# Designing a minibinder against a phosphoribosyltransferase domain

The target is a phosphoribosyltransferase domain-containing protein from the Microgenomates group. The site combines an exposed strand near its N-terminus, a neighbouring helix rich in basic residues, and a largely hydrophobic stretch near its C-terminus.

Target sequence: MNLEGISRKLPIVSIAPKVKVASFNLLGDKELVCILAKKMMRKLQNVDFDYLVGPEVKVVPLLHELSKLLKKDRYIVCRKEIHGYMILPIKSHQPRGLVLNGLDAALIKNKKIIIVDDVVSTGATIHSVEELMQLAKAKVVSKIAVFKQGDRLHPLQKDVIFLGDLPVFTS

Starting binder, 65 residues: GPRVELVRLFLDPDVALFTIADKEERTLHVFLEPPEKFGYNLDPLRAYGEREARRMQAEAERAAQ

Predicted structure:
């Protein structure tokens, strides 16, 4: 057992009667967020882009740290529902889809975007973000996530860069 | 799965996340640093990862035709 390295133990929890997953949560873990942001920066070092975009909530600290490392003034967060502060919000057509504030849509029009997420299972969430980028006339140049969850190939995961994999345990 | 993790480790050793399940503790250990920090010898892992990366590339090329 090597004690000099940095690691994390993720609890394995039930999400259905015969299905368990590792619970991955960035919230509150500054060291983990910093390490993951540096890894993503290395994967993205040759990509020419303007802004990072991601869904709320868990990936937001990673968006912030990664934007800081890549010297971007702002990042964009797609929300789960329309809020009163939003101006001319754009809604994804997907079921339970995400929402983009019109002020953010104006900022990213004709800009190059990297989509960031923490864990991708089917790809439905990242697809909803991608649809919002298309509606805002932004160009998605890369998609990156920390983990791919599960072994199945899903069409909505097309071209997503992953740092690692989370198993799904079935019995 | 483990094969994909080894391919990632071969291609991007400083970036790849390596995991080991501990079924008795009911935890998944996620390693955030290169395997050498944890006592792993990279040479066997690199050879396996290289072979699997070539197999996956060949499959992707056939699928694109």
């Amino acid at each position: 057992m090597n004690l000099e390295g940095i690691s994390r133990k993720l609890p394995i929890v039930s999400i259905a009667p015969k299905v368990k997953v590792a619970s991955f949560n960035l919230l509150g873990d500054k060291e983990l967020v910093c390490i993951l942001a540096k890894k993503m920066m290395r994967k993205l070092q040759n990509v020419d882009f303007d802004y990072l975009v991601g869904p709320e909530v868990k990936v937001v600290p990673l968006l912030h740290e990664l934007s800081k490392l890549l010297k971007k003034d702002r990042y964009i967060v797609c929300r789960k529902e329309i809020h009163g502060y939003m101006i001319l919000p754009i809604k994804s057509h997907q079921p339970r889809g995400l929402v983009l504030n019109g002020l953010d849509a104006a900022l990213i029009k004709n800009k190059k975007i990297i989509i960031v997420d923490d864990v991708v299972s089917t790809g439905a969430t990242i697809h909803s973000v991608e649809e919002l980028m298309q509606l805002a006339k932004a160009k998605v140049v890369s998609k990156i996530a920390v983990f791919k969850q599960g072994d199945r190939l899903h069409p909505l995961q097309k071209d997503v860069i992953f740092l690692g994999d989370l198993p799904v345990f079935t019995s | 799965g483990p094969r994909v993790e080894l391919v990632r480790l071969f291609l991007d050793p400083d970036v790849a996340l390596f995991t080991i399940a501990d079924k008795e503790e009911r935890t998944l250990h996620v390693f955030l640093e290169p395997p050498e920090k944890f006592g792993y010898n990279l040479d066997p892992l690199r050879a396996y990862g290289e072979r699997e990366a070539r197999r996956m590339q060949a499959e992707a090329e056939r699928a694109a035709q």

All structures and binding outcomes here come from prediction, not measurement. The binder starts with its third strand paired, backbone to backbone, with target residues Ile6 to Ile12. Each variant is compared with the parent, the best design so far, and edits always refer to the binder.

## 1. V15R and T27I

Predicted binding is much weaker. Binder Val15, in the second strand, packs against target Arg42 and Lys43, so an arginine there may be repelled. Thr27 only grazes the target's strand. The variant cannot be docked reliably, and neither edit can be singled out.

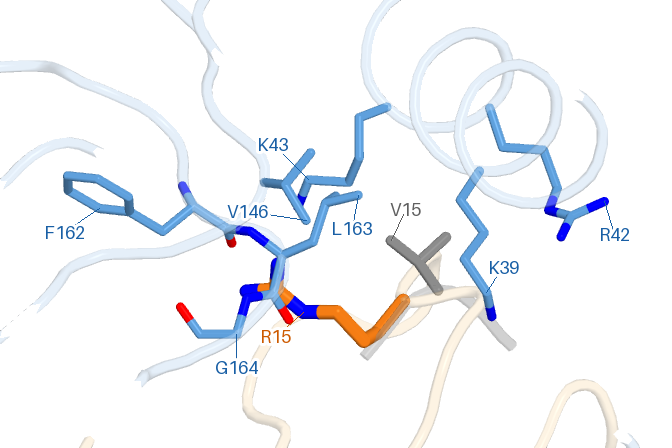
V15R overlaid on the parent's pose near target Lys39, Arg42 and Lys43, with the old side chain gray, the new one orange and target residues blue. Here and below, any dashes link polar atoms that lie close in one sampled model; the text goes by what most predictions agree on, which may be fewer bonds.

## 2. L17M and R26E

This variant scores below the parent. Binder Leu17, in the second strand, lies against target Leu36, Lys39, Phe147 and Leu163. Methionine loses the Leu36 contact and the backbone hydrogen bond to Leu163. That looser fit may outweigh the salt bridge Glu26 gains with target Lys20.

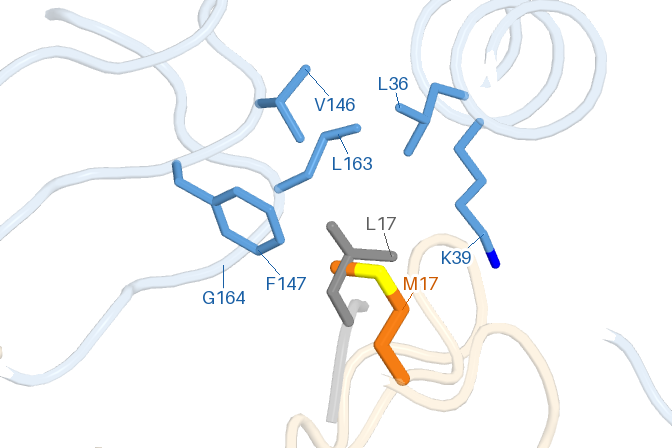
L17M among target Leu36, Lys39, Phe147 and Leu163.

## 3. D12N and L28D

By the model, this variant is far less likely to bind, and its placement is uncertain. Asparagine removes the charge that pairs binder Asp12 with target Lys43. Aspartate puts a charge where third-strand Leu28 nestles against target Leu10, Ala22 and Pro167, plausibly a costly burial.

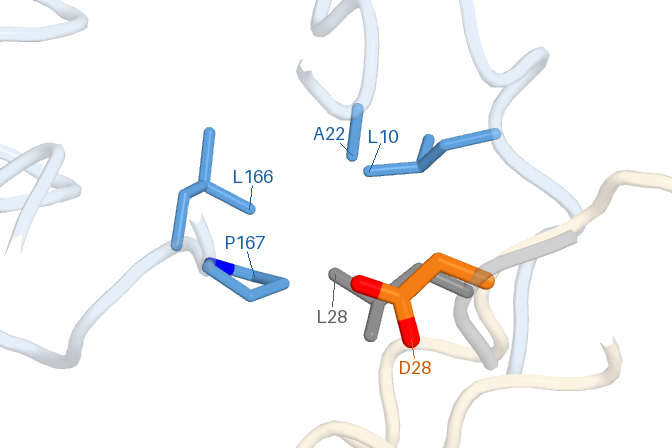
L28D beside target Leu10, Ala22 and Pro167.

## 4. E5H and F38N

Predicted binding weakens. Binder Phe38, in a loop, covers target Asn2 and Gly5 to Ser7, whereas the smaller asparagine only brushes Gly5 and Ile6. His5 gains packing against target Asp165, apparently too little to compensate.

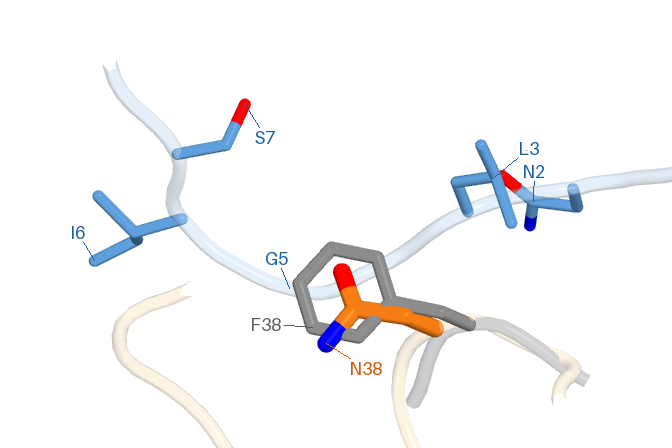
F38N near target Asn2, Gly5, Ile6 and Ser7.

## 5. E5K and R26E

The variant scores level with the parent, which stays. Binder Lys5 forms a salt bridge with target Asp151, and Glu26 another with target Lys20. Binder Gly1 loses its hydrogen bond to Asp151, so the gains may be partly offset.

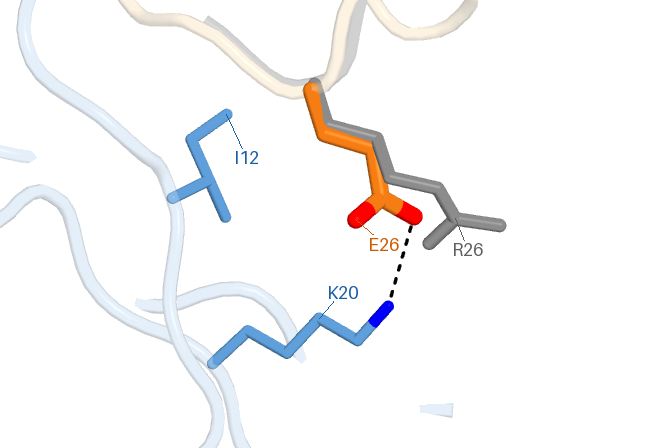
R26E beside target Ile12 and Lys20.

## 6. L32I and F38L

The model finds this variant less likely to bind. Binder Ile32 keeps the strand pairing but loses leucine's packing against target Ile6 and Ile35. Leu38 makes no lasting contact. Both replacements of Phe38 accompany a decline, suggesting that its ring helps in this pose, although neither is tested alone.

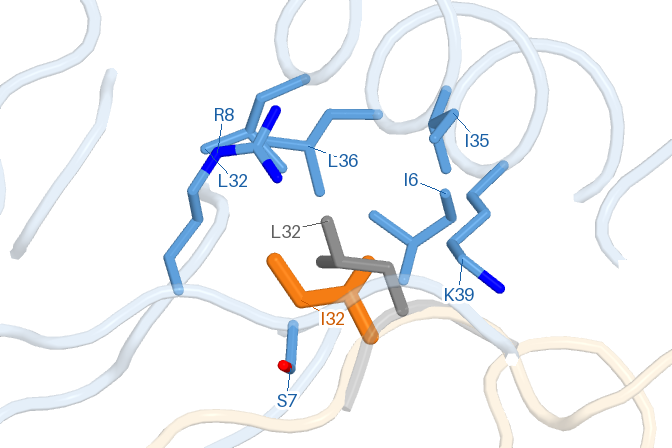
L32I near target Ile6, Leu32 and Ile35.

## 7. P13R and P44G

Predicted binding is much stronger, and this variant becomes the parent. Neither binder position, 13 in a loop or 44 in the helix, holds a steady target contact before or after.

The pose shifts, however. Binder Arg8 leaves target Phe162, takes over from Gly1 at Asp151 with a salt bridge, and packs against Asp165 and Pro167. Removing the prolines may let the backbone settle differently, but the contacts do not show which edit matters.

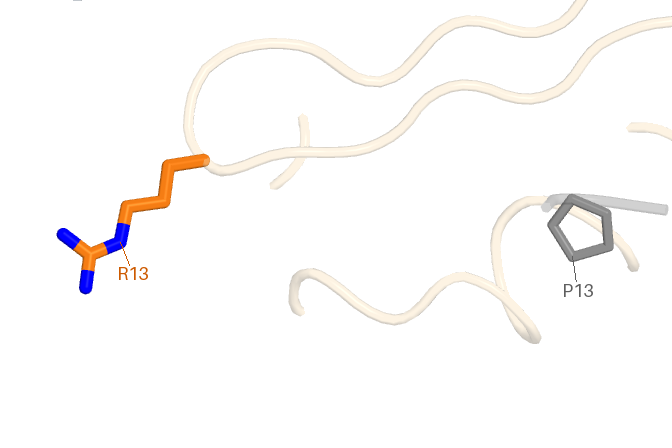
P13R, with the old binder overlaid on the new pose and no target residue near enough to draw.

## 8. L28F and F31V

This variant scores far below the parent. Binder Phe28 retains leucine's contacts with target Ile12, Ala22 and Pro167 and reaches Phe169, which binder Ala21 stops touching. Val31 still meets target Ser7. The larger ring may crowd its neighbours, but these modest changes hardly explain so large a drop.

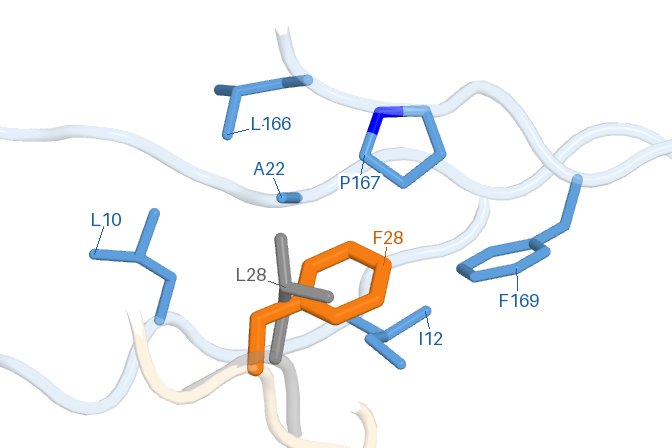
L28F among target Ile12, Ala22, Pro167 and Phe169.

## 9. A21V and R26E

By the model, the variant is more likely to bind, and both edits carry forward. In the shifted pose, binder Arg26 sits close to the like-charged target Lys20, and glutamate turns that into a salt bridge. Val21 offers target Phe169 more hydrophobic surface than alanine does. Either could contribute, since R26E brings no net gain with its earlier partners.

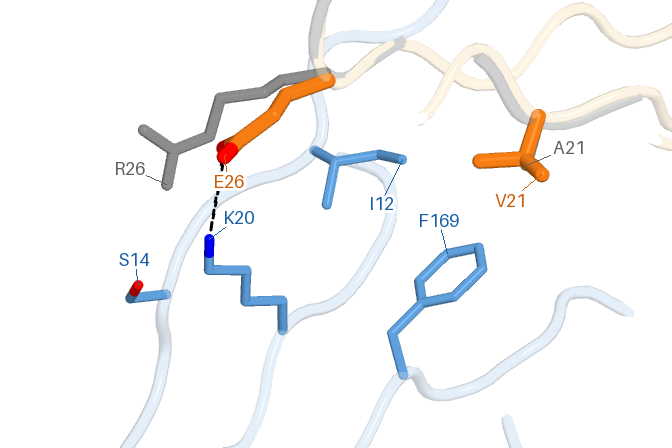
R26E and A21V with target Ile12, Lys20 and Phe169.

## 10. V4L and T19S

Predicted binding is essentially unchanged, so the parent stays. Binder position 4 has no steady target contact with either side chain. Serine gives up only Thr19's faint touch on target Leu166 and Pro167, suggesting that both positions are peripheral.

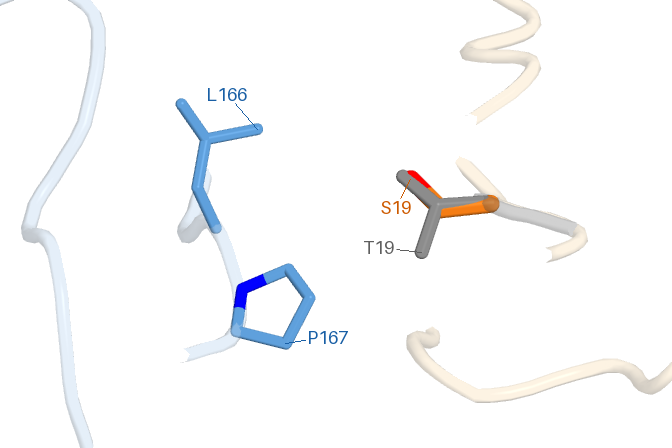
T19S near target Leu166 and Pro167.

## 11. L17E and V21E

The variant falls far below the parent and has no dependable pose. Binder Leu17 and Val21 rest on target Phe147 and Phe169, respectively. Two carboxylates facing those rings would probably shed water without finding a compensating charge.

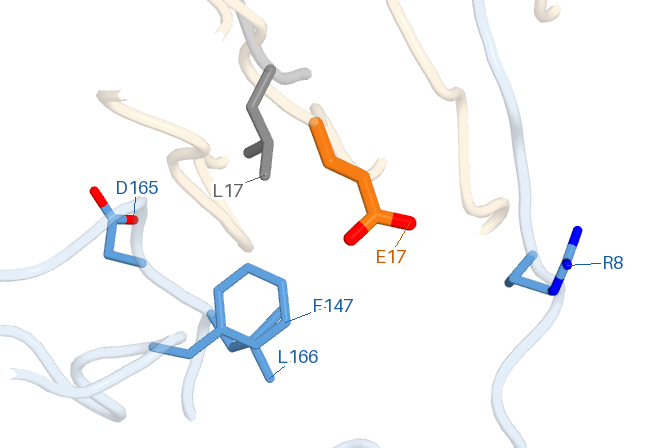
L17E overlaid on the parent's pose near target Phe147 and Asp165.

## 12. L17A and T19S

This variant scores about the same as the parent and is not kept. Binder Ala17 loses the contact with target Phe147, and Ser19 again stays clear of the target. Leu17's packing thus seems dispensable in this pose, so its loss alone is unlikely to explain variant 11.

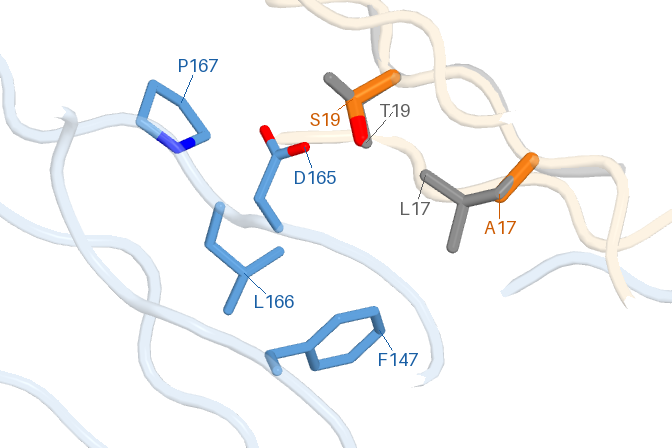
L17A and T19S near target Phe147, Leu166 and Pro167.

## 13. R8M and E26Q

Predicted binding holds steady, and the parent remains. Binder Met8 gives up salt bridges to target Asp151 and Asp165 but still packs against Asp165 and Pro167. Gln26 replaces the salt bridge to target Lys20 with a hydrogen bond. Packing and a neutral polar partner appear sufficient here.

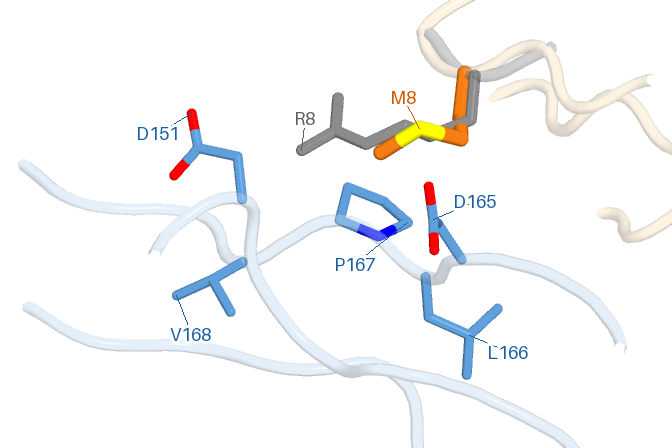
R8M near target Asp151, Asp165 and Pro167.

## 14. D14I and T19A

The model rates this variant far less likely to bind. Binder Asp14, in a loop, forms salt bridges with target Arg42 and Lys43 and a backbone hydrogen bond to Lys39. Isoleucine loses all three, though it packs against Lys39, Lys43 and Leu163. Ala19 loses only a glancing contact, as the tolerated serine does, so D14I is the likelier cause.

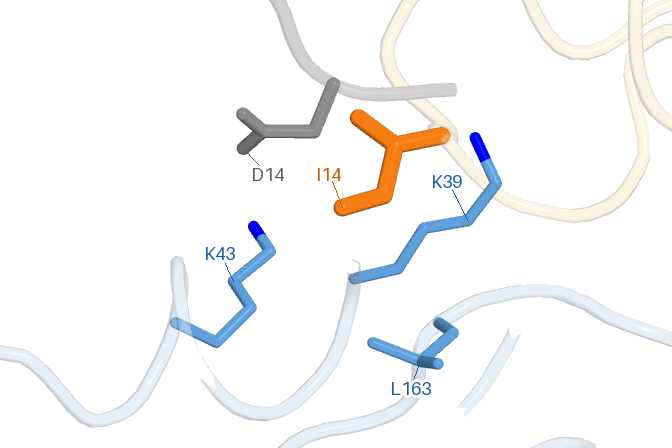
D14I near target Lys39, Lys43 and Leu163, with the old binder overlaid on the new pose.

## 15. F10L and P34N

The variant scores on a par with the parent, which is retained. In the binder's first strand, Leu10 largely loses phenylalanine's packing against target Leu163 and Gly164. Asn34, in a loop, trades contact with target Glu4 for a hydrogen bond to the Asn2 backbone. The effects may be small or may cancel.

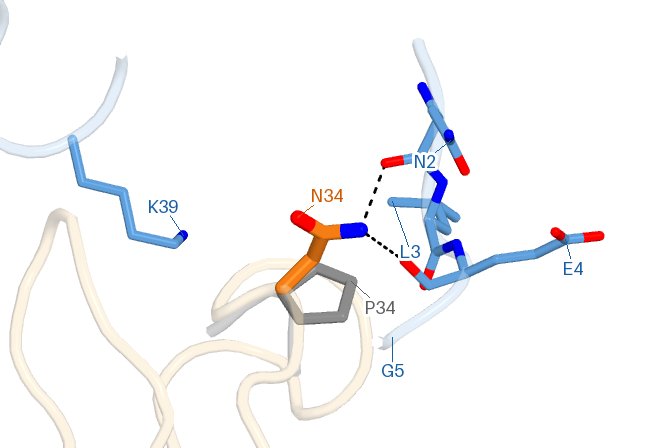
P34N beside target Asn2, Leu3 and Glu4.

## 16. E26K and L28F

Predicted binding is far weaker. Binder Lys26 loses the salt bridge to target Lys20, and Phe28 contacts only target Phe169. Both lose their backbone hydrogen bonds, to target Ile12 and Leu10 respectively. Charge repulsion and excess bulk may together peel away this end of the strand.

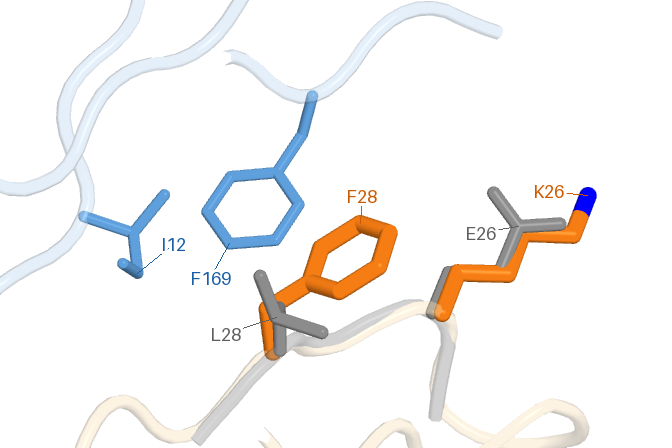
L28F and E26K near target Ile12 and Phe169, with the old binder overlaid on the new pose.

## 17. V15L and P34L

By the model, binding is about as likely as before, and the parent stays. Binder Leu15 packs against target Lys39 instead of Leu163, while Leu34 only skims the target's N-terminus, where proline packs. Both positions seem to accept another nonpolar side chain.

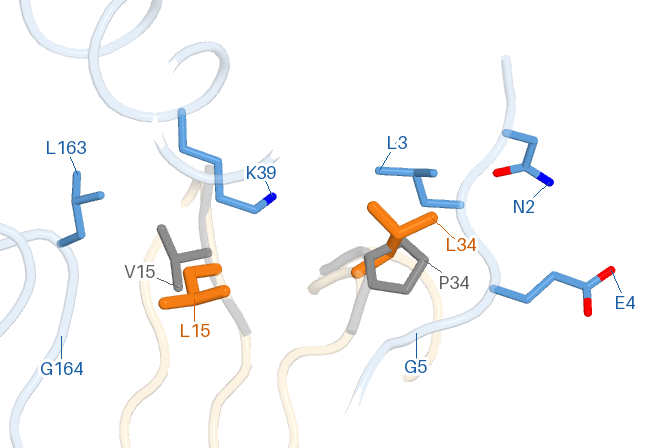
P34L and V15L near target Asn2, Leu3, Lys39 and Leu163.

## 18. D14E and L17Q

This variant ties with the parent and is not adopted. Binder Glu14 keeps the hydrogen bond to target Lys39 and the salt bridge to Arg42, though not the one to Lys43. Gln17 exchanges packing on target Phe147 for a hydrogen bond to the Asp165 backbone. Its tolerance suggests that variant 11 suffers from charge or from V21E, more than from polarity at 17.

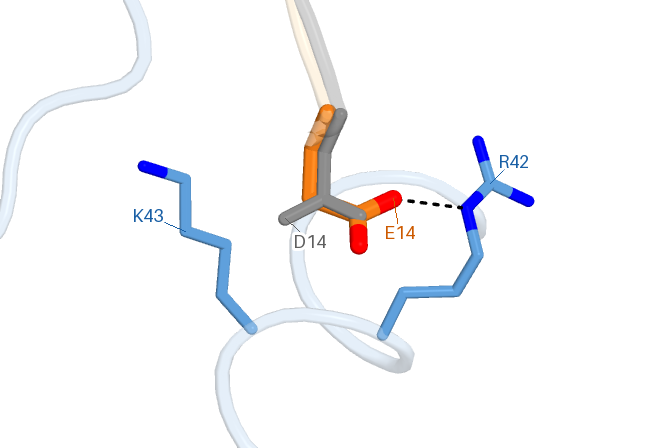
D14E beside target Arg42 and Lys43.

## The resulting design

The best design is variant 9, carrying P13R, A21V, R26E and P44G. Its predicted binding is much stronger than the starting binder's, and its interface is modelled with confidence.

Final sequence: GPRVELVRLFLDRDVALFTIVDKEEETLHVFLEPPEKFGYNLDGLRAYGEREARRMQAEAERAAQ

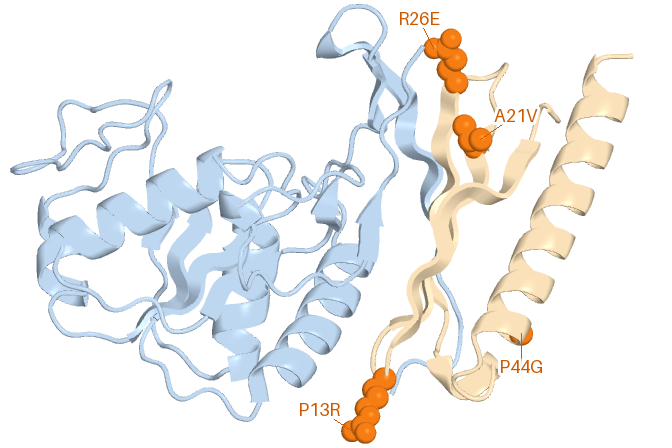
The final complex, with the target pale blue, the binder pale orange and side chains that differ from the start as orange spheres.

## What this target wants from a binder

The predictions favor a paired strand in which binder residues 26, 28, 30 and 32 hydrogen-bond to target Ile12, Leu10, Arg8 and Ile6. Alongside it, they favor leucine at binder position 28 against target Ala22 and Pro167, and a small hydrophobic residue at 21 against target Phe169.

They also favor an acid at binder position 14 facing target Arg42 and Lys43, and glutamate or glutamine at 26 facing target Lys20. The best-scoring backbone lacks prolines at 13 and 44, while binder positions 8, 17 and 19 allow some variety.

The choices to avoid, each seen only alongside another edit, are aspartate or phenylalanine at 28, isoleucine at 14, arginine at 15, lysine at 26, and glutamates at both 17 and 21.